# Side-chain swaps in a minibinder against a bacterial oxidoreductase

Target oxidoreductase: MFPEEMFSVVPDALDPATCDRLIAGFAHEMDEGGLVQGQTATHIRRSKITWFNEEEEPAVCRRIIDLVADVNRNVFDFSLSEFAEDAQIACYAGDLRGHYDWHSDVGASEVARRRKLTMVIQLSEPDQYEGGQLQLNPAGHFIDAPMERGSAIFFPSFVLHRVAPTTAGERYSLTQWVHGNPFR

Starting binder, 68 residues: MKLKDASYILFFLAISSSTLKNTDDEESRELLFLQIDFLEEFLKDNDNPEIQERLNAFKEARKEVLEK

Predicted starting complex, target first:
Amino acid sequence: MFPEEMFSVVPDALDPATCDRLIAGFAHEMDEGGLVQGQTATHIRRSKITWFNEEEEPAVCRRIIDLVADVNRNVFDFSLSEFAEDAQIACYAGDLRGHYDWHSDVGASEVARRRKLTMVIQLSEPDQYEGGQLQLNPAGHFIDAPMERGSAIFFPSFVLHRVAPTTAGERYSLTQWVHGNPFR
Amino acid sequence: MKLKDASYILFFLAISSSTLKNTDDEESRELLFLQIDFLEEFLKDNDNPEIQERLNAFKEARKEVLEK
Repeated sequence: MFPEEMFSVVPDALDPATCDRLIAGFAHEMDEGGLVQGQTATHIRRSKITWFNEEEEPAVCRRIIDLVADVNRNVFDFSLSEFAEDAQIACYAGDLRGHYDWHSDVGASEVARRRKLTMVIQLSEPDQYEGGQLQLNPAGHFIDAPMERGSAIFFPSFVLHRVAPTTAGERYSLTQWVHGNPFR
Repeated sequence: MKLKDASYILFFLAISSSTLKNTDDEESRELLFLQIDFLEEFLKDNDNPEIQERLNAFKEARKEVLEK
């Protein structure tokens, strides 16, 4: 039995031109930023990241809000209250062996503890990288997430997932966490 | 607050327990244990008795599987 409520996909959530523009902005910041995740976490995650907000990308952020509202209403029906974190763009580069081992997005910090729903949008074309797949394992059911550029993948933030090691090229993704009162 | 959030967790735990019973692959089993370890820590202060009961039931099933 495969529970339809454990992940959801919205194809064509962002168009290719928007994906390109977001990547171009992130590439500029990557040239200045260096490693974003600390040394103690590199065996778990190796990536470069940046954040953006509604002032920087008003149309994208409005799209994200609408996507989240529609998917939550139709699929998850979680008690969600806010976007307590900006949107994150991540780059998983083959020359750095970019990856993120199996993990849950629910973390120890005050804001990460309140993550309930995770949205990931594939920003890169699949033929621009090798490895780097988003993979989920909700309740023991392995899933290779769809790779089509512009697709949004939604799953509960506690669900185990990873980014497989990137061995060539660069995979860019956009992540938005959505927050609310604890699952009660 | 509606029980929808809790019902999702209860459903997720039920599926996890069923998967544990039906999988014999070691790697799949280890990932399921990891998933439930994260979820248990996340829910450690949750006072819903049905959730705690299902977490305990999963732990007992894990113990039985590992003892075989």

The binder's first two helices cover a site made mostly of target loops. It includes a hydrophobic patch (Phe78, Pro156, Phe158, Leu160, Phe183), the Asn137–Phe142 loop, and the charged residues Asp77, Lys116 and Arg184.

All structures and effects on binding are computed, not measured. Each design applies its swaps together to the running best, initially the starting binder.

## Phe12→Ala, Leu39→Gln, Ile51→Asp

Binder Phe12 packs against target Met6, Pro138, Ala139 and Phe158. Leu39 also meets target Phe158, and Ile51 grazes target Arg184. Applied to the running best, these swaps are predicted to disfavor binding strongly. No reliable pose emerges, possibly because the smaller and more polar replacements strip hydrophobic cover from target Phe158.

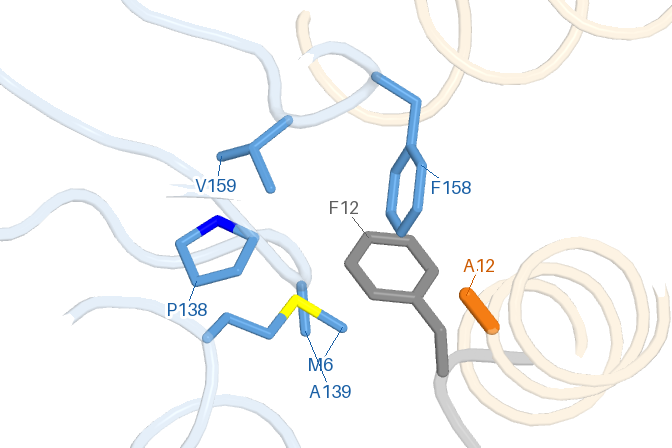
Phe12→Ala near target Met6, Pro138 and Phe158, with old side chains gray, new ones orange and target residues blue. In every panel, a dashed line is a polar contact in that particular model; the discussion ignores those that don't recur across predictions.

## Lys2→Thr, Asp5→Glu, Ile15→Met

Binder Lys2 has no stable partner, and Ile15 touches target Ala139. Asp5 engages target Lys116 by a salt bridge, the Ser79 backbone by a hydrogen bond, and Phe183 by packing. The binder bearing these swaps is predicted to engage the target more tightly and becomes the running best. Glu5 keeps those contacts and adds target Phe78, Met15 shifts to target Met1 and Met6, and Thr2 brushes target Ser79. Longer reach at positions 5 and 15 may explain the gain.

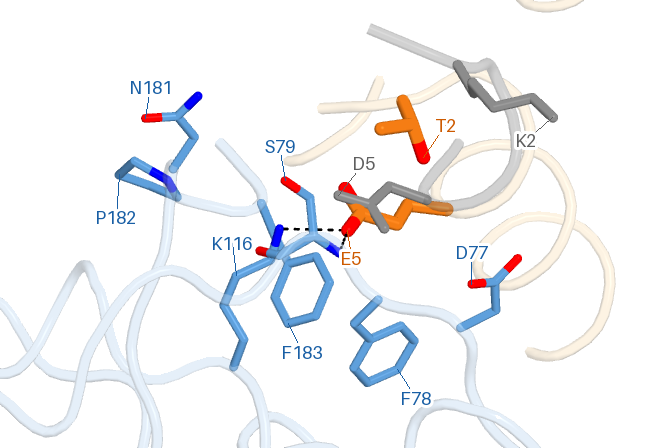
Asp5→Glu and Lys2→Thr near target Phe78, Ser79, Lys116 and Phe183.

## Lys4→Arg, Thr19→Met, Ser28→Ile

Binder Lys4 forms a salt bridge with target Asp77, Thr19 hydrogen-bonds to the target Ala139 backbone, and Ser28 has no stable partner. Under these swaps, predicted binding is worse. Arg4 trades the salt bridge for backbone bonds to target Val75 and Phe76, while Met19 and Ile28 pack along target Gly140–Phe142. This packing may not repay the lost Thr19 hydrogen bond.

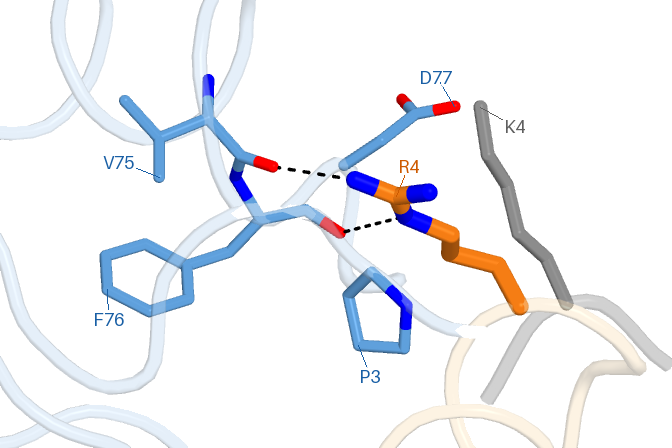
Lys4→Arg near target Val75, Phe76 and Asp77.

## Met1→Ile, Glu5→Tyr, Leu31→Asn

Binder Met1 rests on target Phe183, Glu5 pairs with target Lys116, and Leu31 packs against target Trp102 and Leu160. These swaps strongly disfavor predicted binding, leaving no dependable pose. Removing a charge pair and a hydrophobic contact together is a plausible cause.

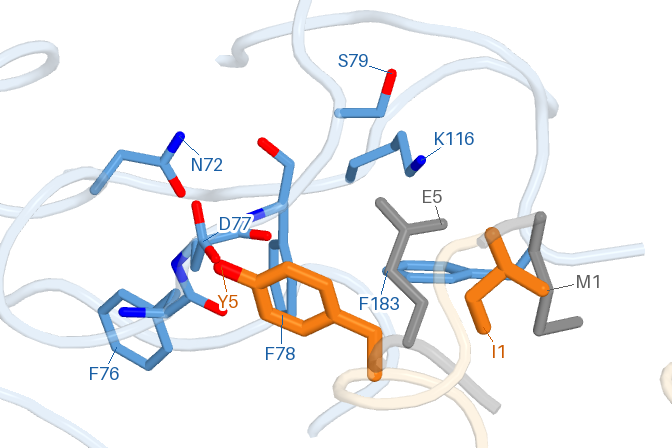
Glu5→Tyr and Met1→Ile, laid onto the earlier pose, near target Ser79, Lys116 and Phe183.

## Leu34→Ile, Leu39→Tyr, Phe42→Trp

Binder Leu34 touches target Leu160, Leu39 touches target Phe158, and Phe42 lies against target Phe158, Phe183 and Arg184. This binder is expected to engage the target less tightly than the running best does. Ile34 and Tyr39 keep the same partners, while Trp42 exchanges target Arg184 for Val106. The larger rings may disturb the fit, since contacts of binder Lys4, Met15 and Leu31 also lapse.

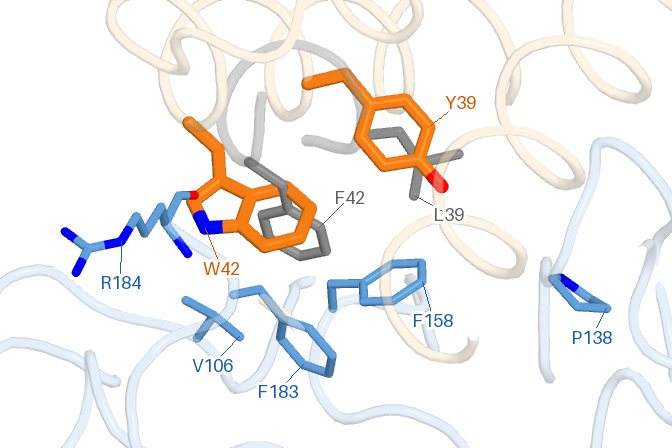
Phe42→Trp and Leu39→Tyr near target Val106, Phe158 and Phe183, with the old binder laid onto the new pose.

## Met1→Ile, Met15→Val, Leu31→Tyr

Binder Met1 contacts target Phe183, Met15 reaches target Met1 and Met6, and Leu31 meets target Trp102 and Leu160. Under these swaps, modelled binding is much worse. Ile1 retains target Phe183, Val15 touches only target Ala139, and Tyr31 hydrogen-bonds to target Trp102 but leaves Leu160. Valine is probably too short to reach the target's N-terminus.

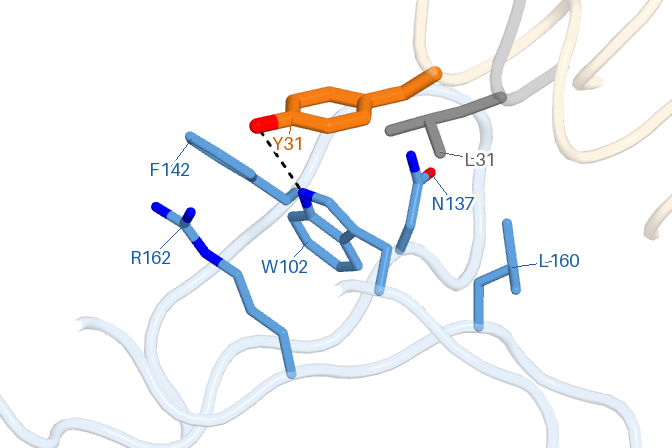
Leu31→Tyr near target Trp102, Asn137 and Leu160.

## Glu5→Gly, Tyr8→Phe, Phe42→Tyr

Binder Glu5 holds target Ser79 and Lys116, and Phe42 covers target Phe158 and Phe183. Tyr8 sits among target Phe76, Phe78, Pro156 and Phe158 and hydrogen-bonds to the target Glu5 backbone. Applied to the running best, the swaps are predicted to disfavor binding heavily. The pose shifts, and Gly5 and Phe8 lose the polar contacts, although Tyr42 bonds to the target Phe183 backbone. Glycine probably both removes an anchor and loosens the first helix.

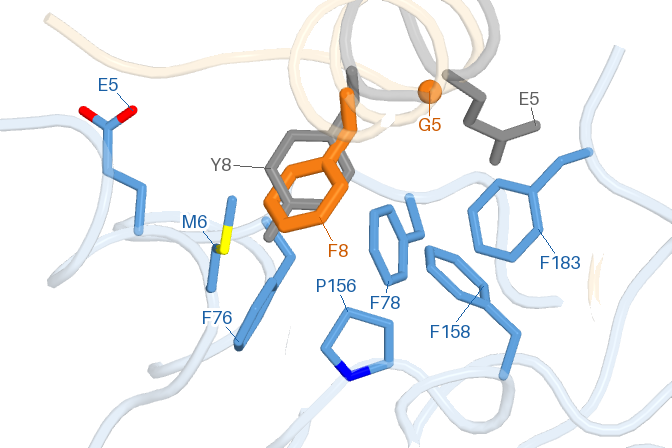
Tyr8→Phe and Glu5→Gly near target Glu5, Phe76, Phe78 and Phe183.

## Glu5→Asp, Glu27→Asp, Leu32→Met

Binder Glu5 spans target Phe78, Ser79, Lys116 and Phe183. Glu27 grazes target Trp102, and Leu32 rests on target Gly140. This binder is predicted to engage the target far less tightly. Met32 keeps its partner and Asp27 has none. Asp5 retains the salt bridge but loses target Phe78 and Ser79, and binder Gln35 loses hydrogen bonds. Length may therefore matter at position 5, although the starting binder's aspartate did reach Ser79.

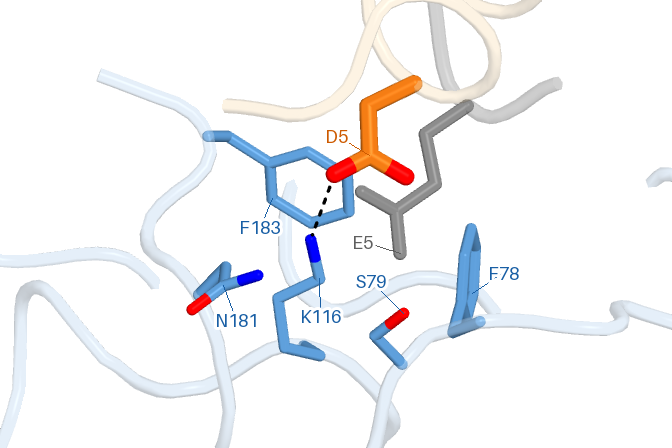
Glu5→Asp near target Phe78, Ser79 and Lys116.

## Phe12→Leu, Gln35→Glu, Phe58→Leu

Binder Phe12 packs against target Met6, Pro138, Phe158 and Val159, and Gln35 hydrogen-bonds to target Asn137 and Ala139. Phe58, in the third helix, has no steady target contact. Under these swaps, predicted binding is better, and the design becomes the running best. Leu12 fills much the same pocket, exchanging target Val159 for Ala139. Glu35 keeps only the bond to the target Ala139 backbone, and Leu58 stays off the interface. Leucine evidently suffices at position 12, but the contacts do not explain the gain.

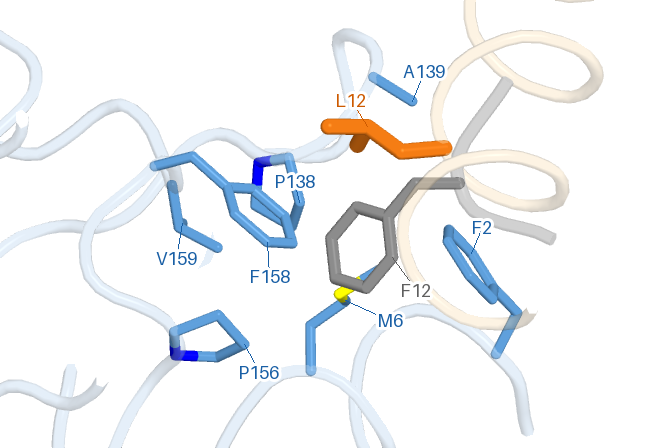
Phe12→Leu near target Met6, Pro138, Ala139 and Phe158.

## Tyr8→Phe, Glu35→Leu, Phe38→Arg

Binder Tyr8 packs against target Met6, Phe76, Phe78 and Pro156, Glu35 bonds to the target Ala139 backbone, and Phe38 covers target His103, Ser104 and Leu160. These swaps disfavor predicted binding. Phe8 preserves the packing, Arg38 reaches the target Val106 backbone, and Leu35 touches target Leu160. Leucine's side chain cannot hydrogen-bond, which may account for the decline.

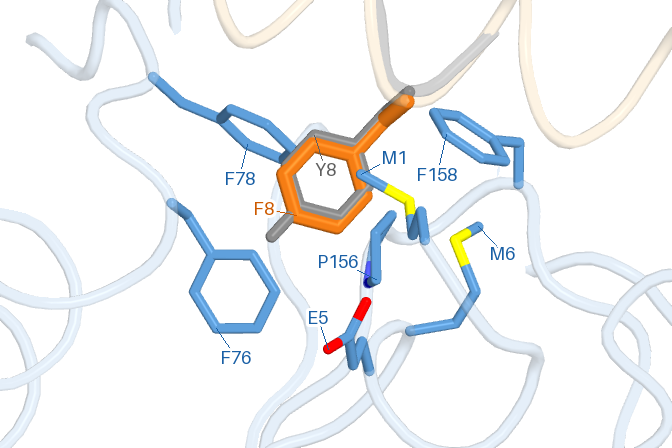
Tyr8→Phe near target Met6, Phe76, Phe78 and Pro156.

## Phe11→Asn, Glu30→Arg, Phe38→Thr

Binder Phe11 touches target Phe2, Glu30 has no stable partner, and Phe38 lies on target His103, Ser104 and Leu160. The binder bearing these swaps is predicted to engage the target more tightly and becomes the running best. Asn11 meets target Met1, Arg30 skims target Trp102, and Thr38 keeps only target Ser104. Binder Tyr8 and Met15 gain contacts at the target's N-terminus, perhaps because the smaller residue 11 makes room.

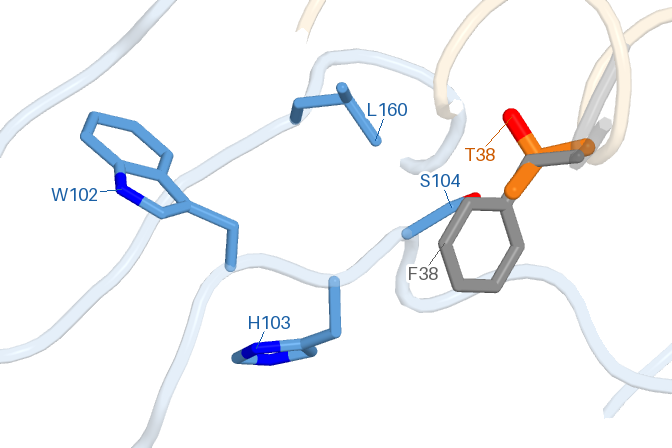
Phe38→Thr near target His103, Ser104 and Leu160.

## Tyr8→Ile, Met15→Lys, Thr19→Lys

Binder Tyr8 packs against target Met1, Met6, Phe76, Phe78 and Pro156. Met15 contacts target Met1, Phe2, Pro3 and Met6, and Thr19 hydrogen-bonds to target Ala139 and His141. Under these swaps, computed binding is worse. Ile8 only skims the pocket, Lys15 retains just target Phe2, and Lys19 rests on target Gly140 without hydrogen bonds. Isoleucine likely underfills the space, and lysine's charge seems ill suited to the nonpolar surroundings of position 15.

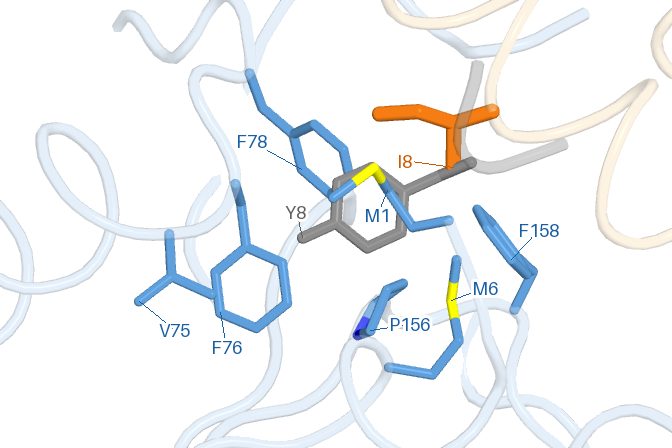
Tyr8→Ile near target Met6, Phe76 and Phe78.

## Asn11→Asp, Met15→Leu, Glu27→Arg

Binder Asn11 and Met15 lie against the target's N-terminus, and Glu27 touches target Phe142. Applied to the running best, these swaps are predicted to disfavor binding strongly. Asp11 keeps target Met1, but Leu15 leaves it, packing on target Met6, Ala139 and His141. Arg27 forms a salt bridge with target Asp101 yet approaches target Arg162. Repulsion there and lost N-terminal packing may both contribute.

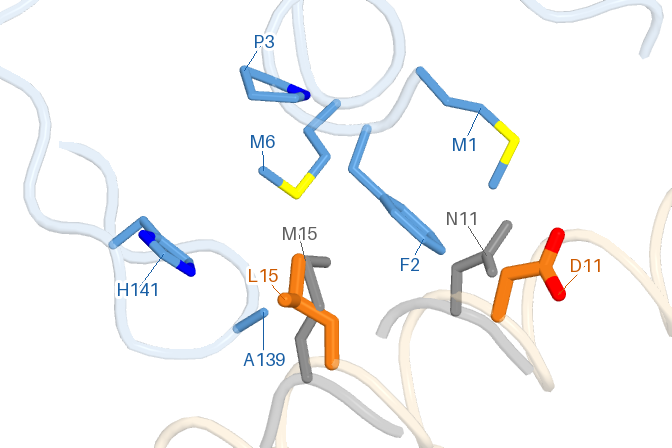
Met15→Leu and Asn11→Asp near target Met1, Met6, Ala139 and His141.

## Ser28→Ile, Arg29→Ile, Asn46→Val

Binder Ser28 hydrogen-bonds to the target Gly140 backbone, Arg29 has no stable partner, and Asn46 touches target Arg184. This binder is expected to engage the target about as tightly as the running best, which is retained. Ile28 packs on target Gly140, Val46 keeps target Arg184, and Ile29 makes no steady contact. These peripheral positions appear tolerant.

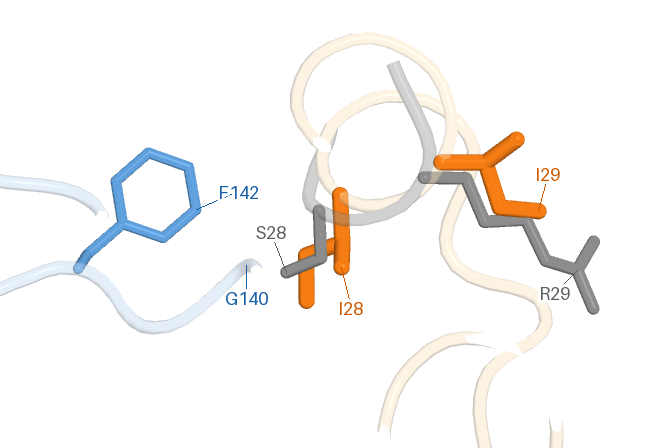
Ser28→Ile and Arg29→Ile with target Gly140 and Phe142.

## Lys4→Met, Glu5→Tyr, Ser16→Gln

Binder Lys4 bonds to the target Val75 backbone, Glu5 holds target Ser79 and Lys116, and Ser16 touches target Ala139. Under these swaps, predicted binding is worse. Gln16 keeps its partner, Met4 only packs on target Asp77, and Tyr5 lies against target Phe78, Lys116, Phe158 and Pro182. Packing apparently cannot replace the lost hydrogen bonds and salt bridge.

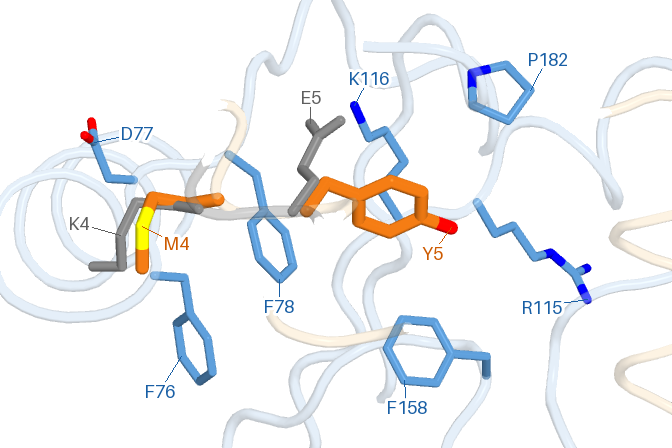
Glu5→Tyr and Lys4→Met near target Asp77, Phe78 and Lys116.

## Glu27→Val, Arg30→His, Phe42→Trp

Binder Glu27 touches target Phe142, Arg30 grazes target Trp102, and Phe42 packs against target Val106, Phe158 and Phe183. These swaps strongly disfavor predicted binding, and no credible pose results. Crowding at position 42 is possible, but tryptophan there allowed a pose earlier, so the other swaps may contribute.

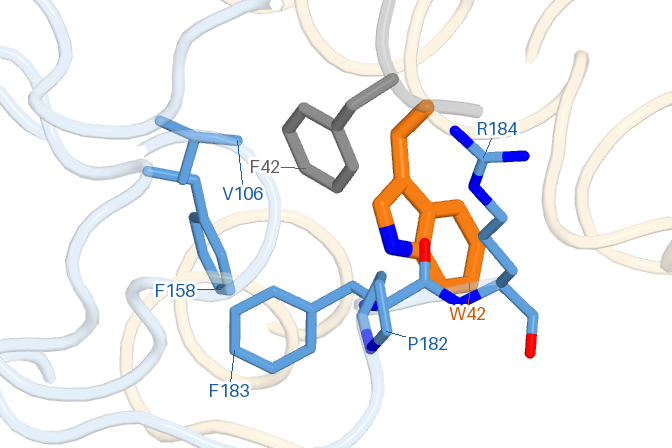
Phe42→Trp, laid onto the earlier pose, near target Val106, Phe158 and Phe183.

## The final design and what the target favors

The best design carries Lys2→Thr, Asp5→Glu, Phe11→Asn, Phe12→Leu, Ile15→Met, Glu30→Arg, Gln35→Glu, Phe38→Thr and Phe58→Leu. It has a confidently modelled interface and is predicted to bind far better than the starting binder.

Final binder: MTLKEASYILNLLAMSSSTLKNTDDEESRRLLFLEIDTLEEFLKDNDNPEIQERLNALKEARKEVLEK

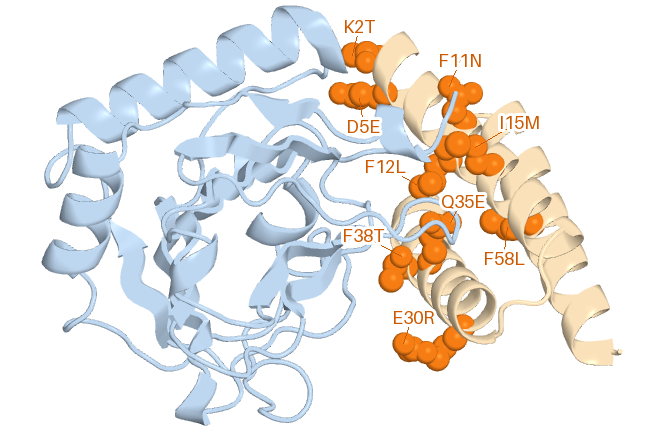
The final complex, with the target pale blue, the binder pale orange and side chains that differ from the start as orange spheres.

Because the swaps came in groups, preferences at single positions are inferences. On the binder's first helix, the predictions favor glutamate at 5 for target Lys116 and Ser79, tyrosine at 8 for the pocket by target Phe76 and Phe78, leucine at 12, and flexible methionine at 15 for the target's N-terminus. On the second, they favor leucine at 31 by target Trp102, and Leu39 and Phe42 over target Phe158. Binder Thr19 and Glu35 supply hydrogen bonds to the target Ala139 backbone, while small polar residues suffice at 11 and 38.

The predictions argue against losing the acid at binder position 5, the ring at 8 or the hydrogen bonds at 19 and 35. They also disfavor alanine at 12, branched or charged residues at 15, larger rings at 42, and a positive charge near target Arg162.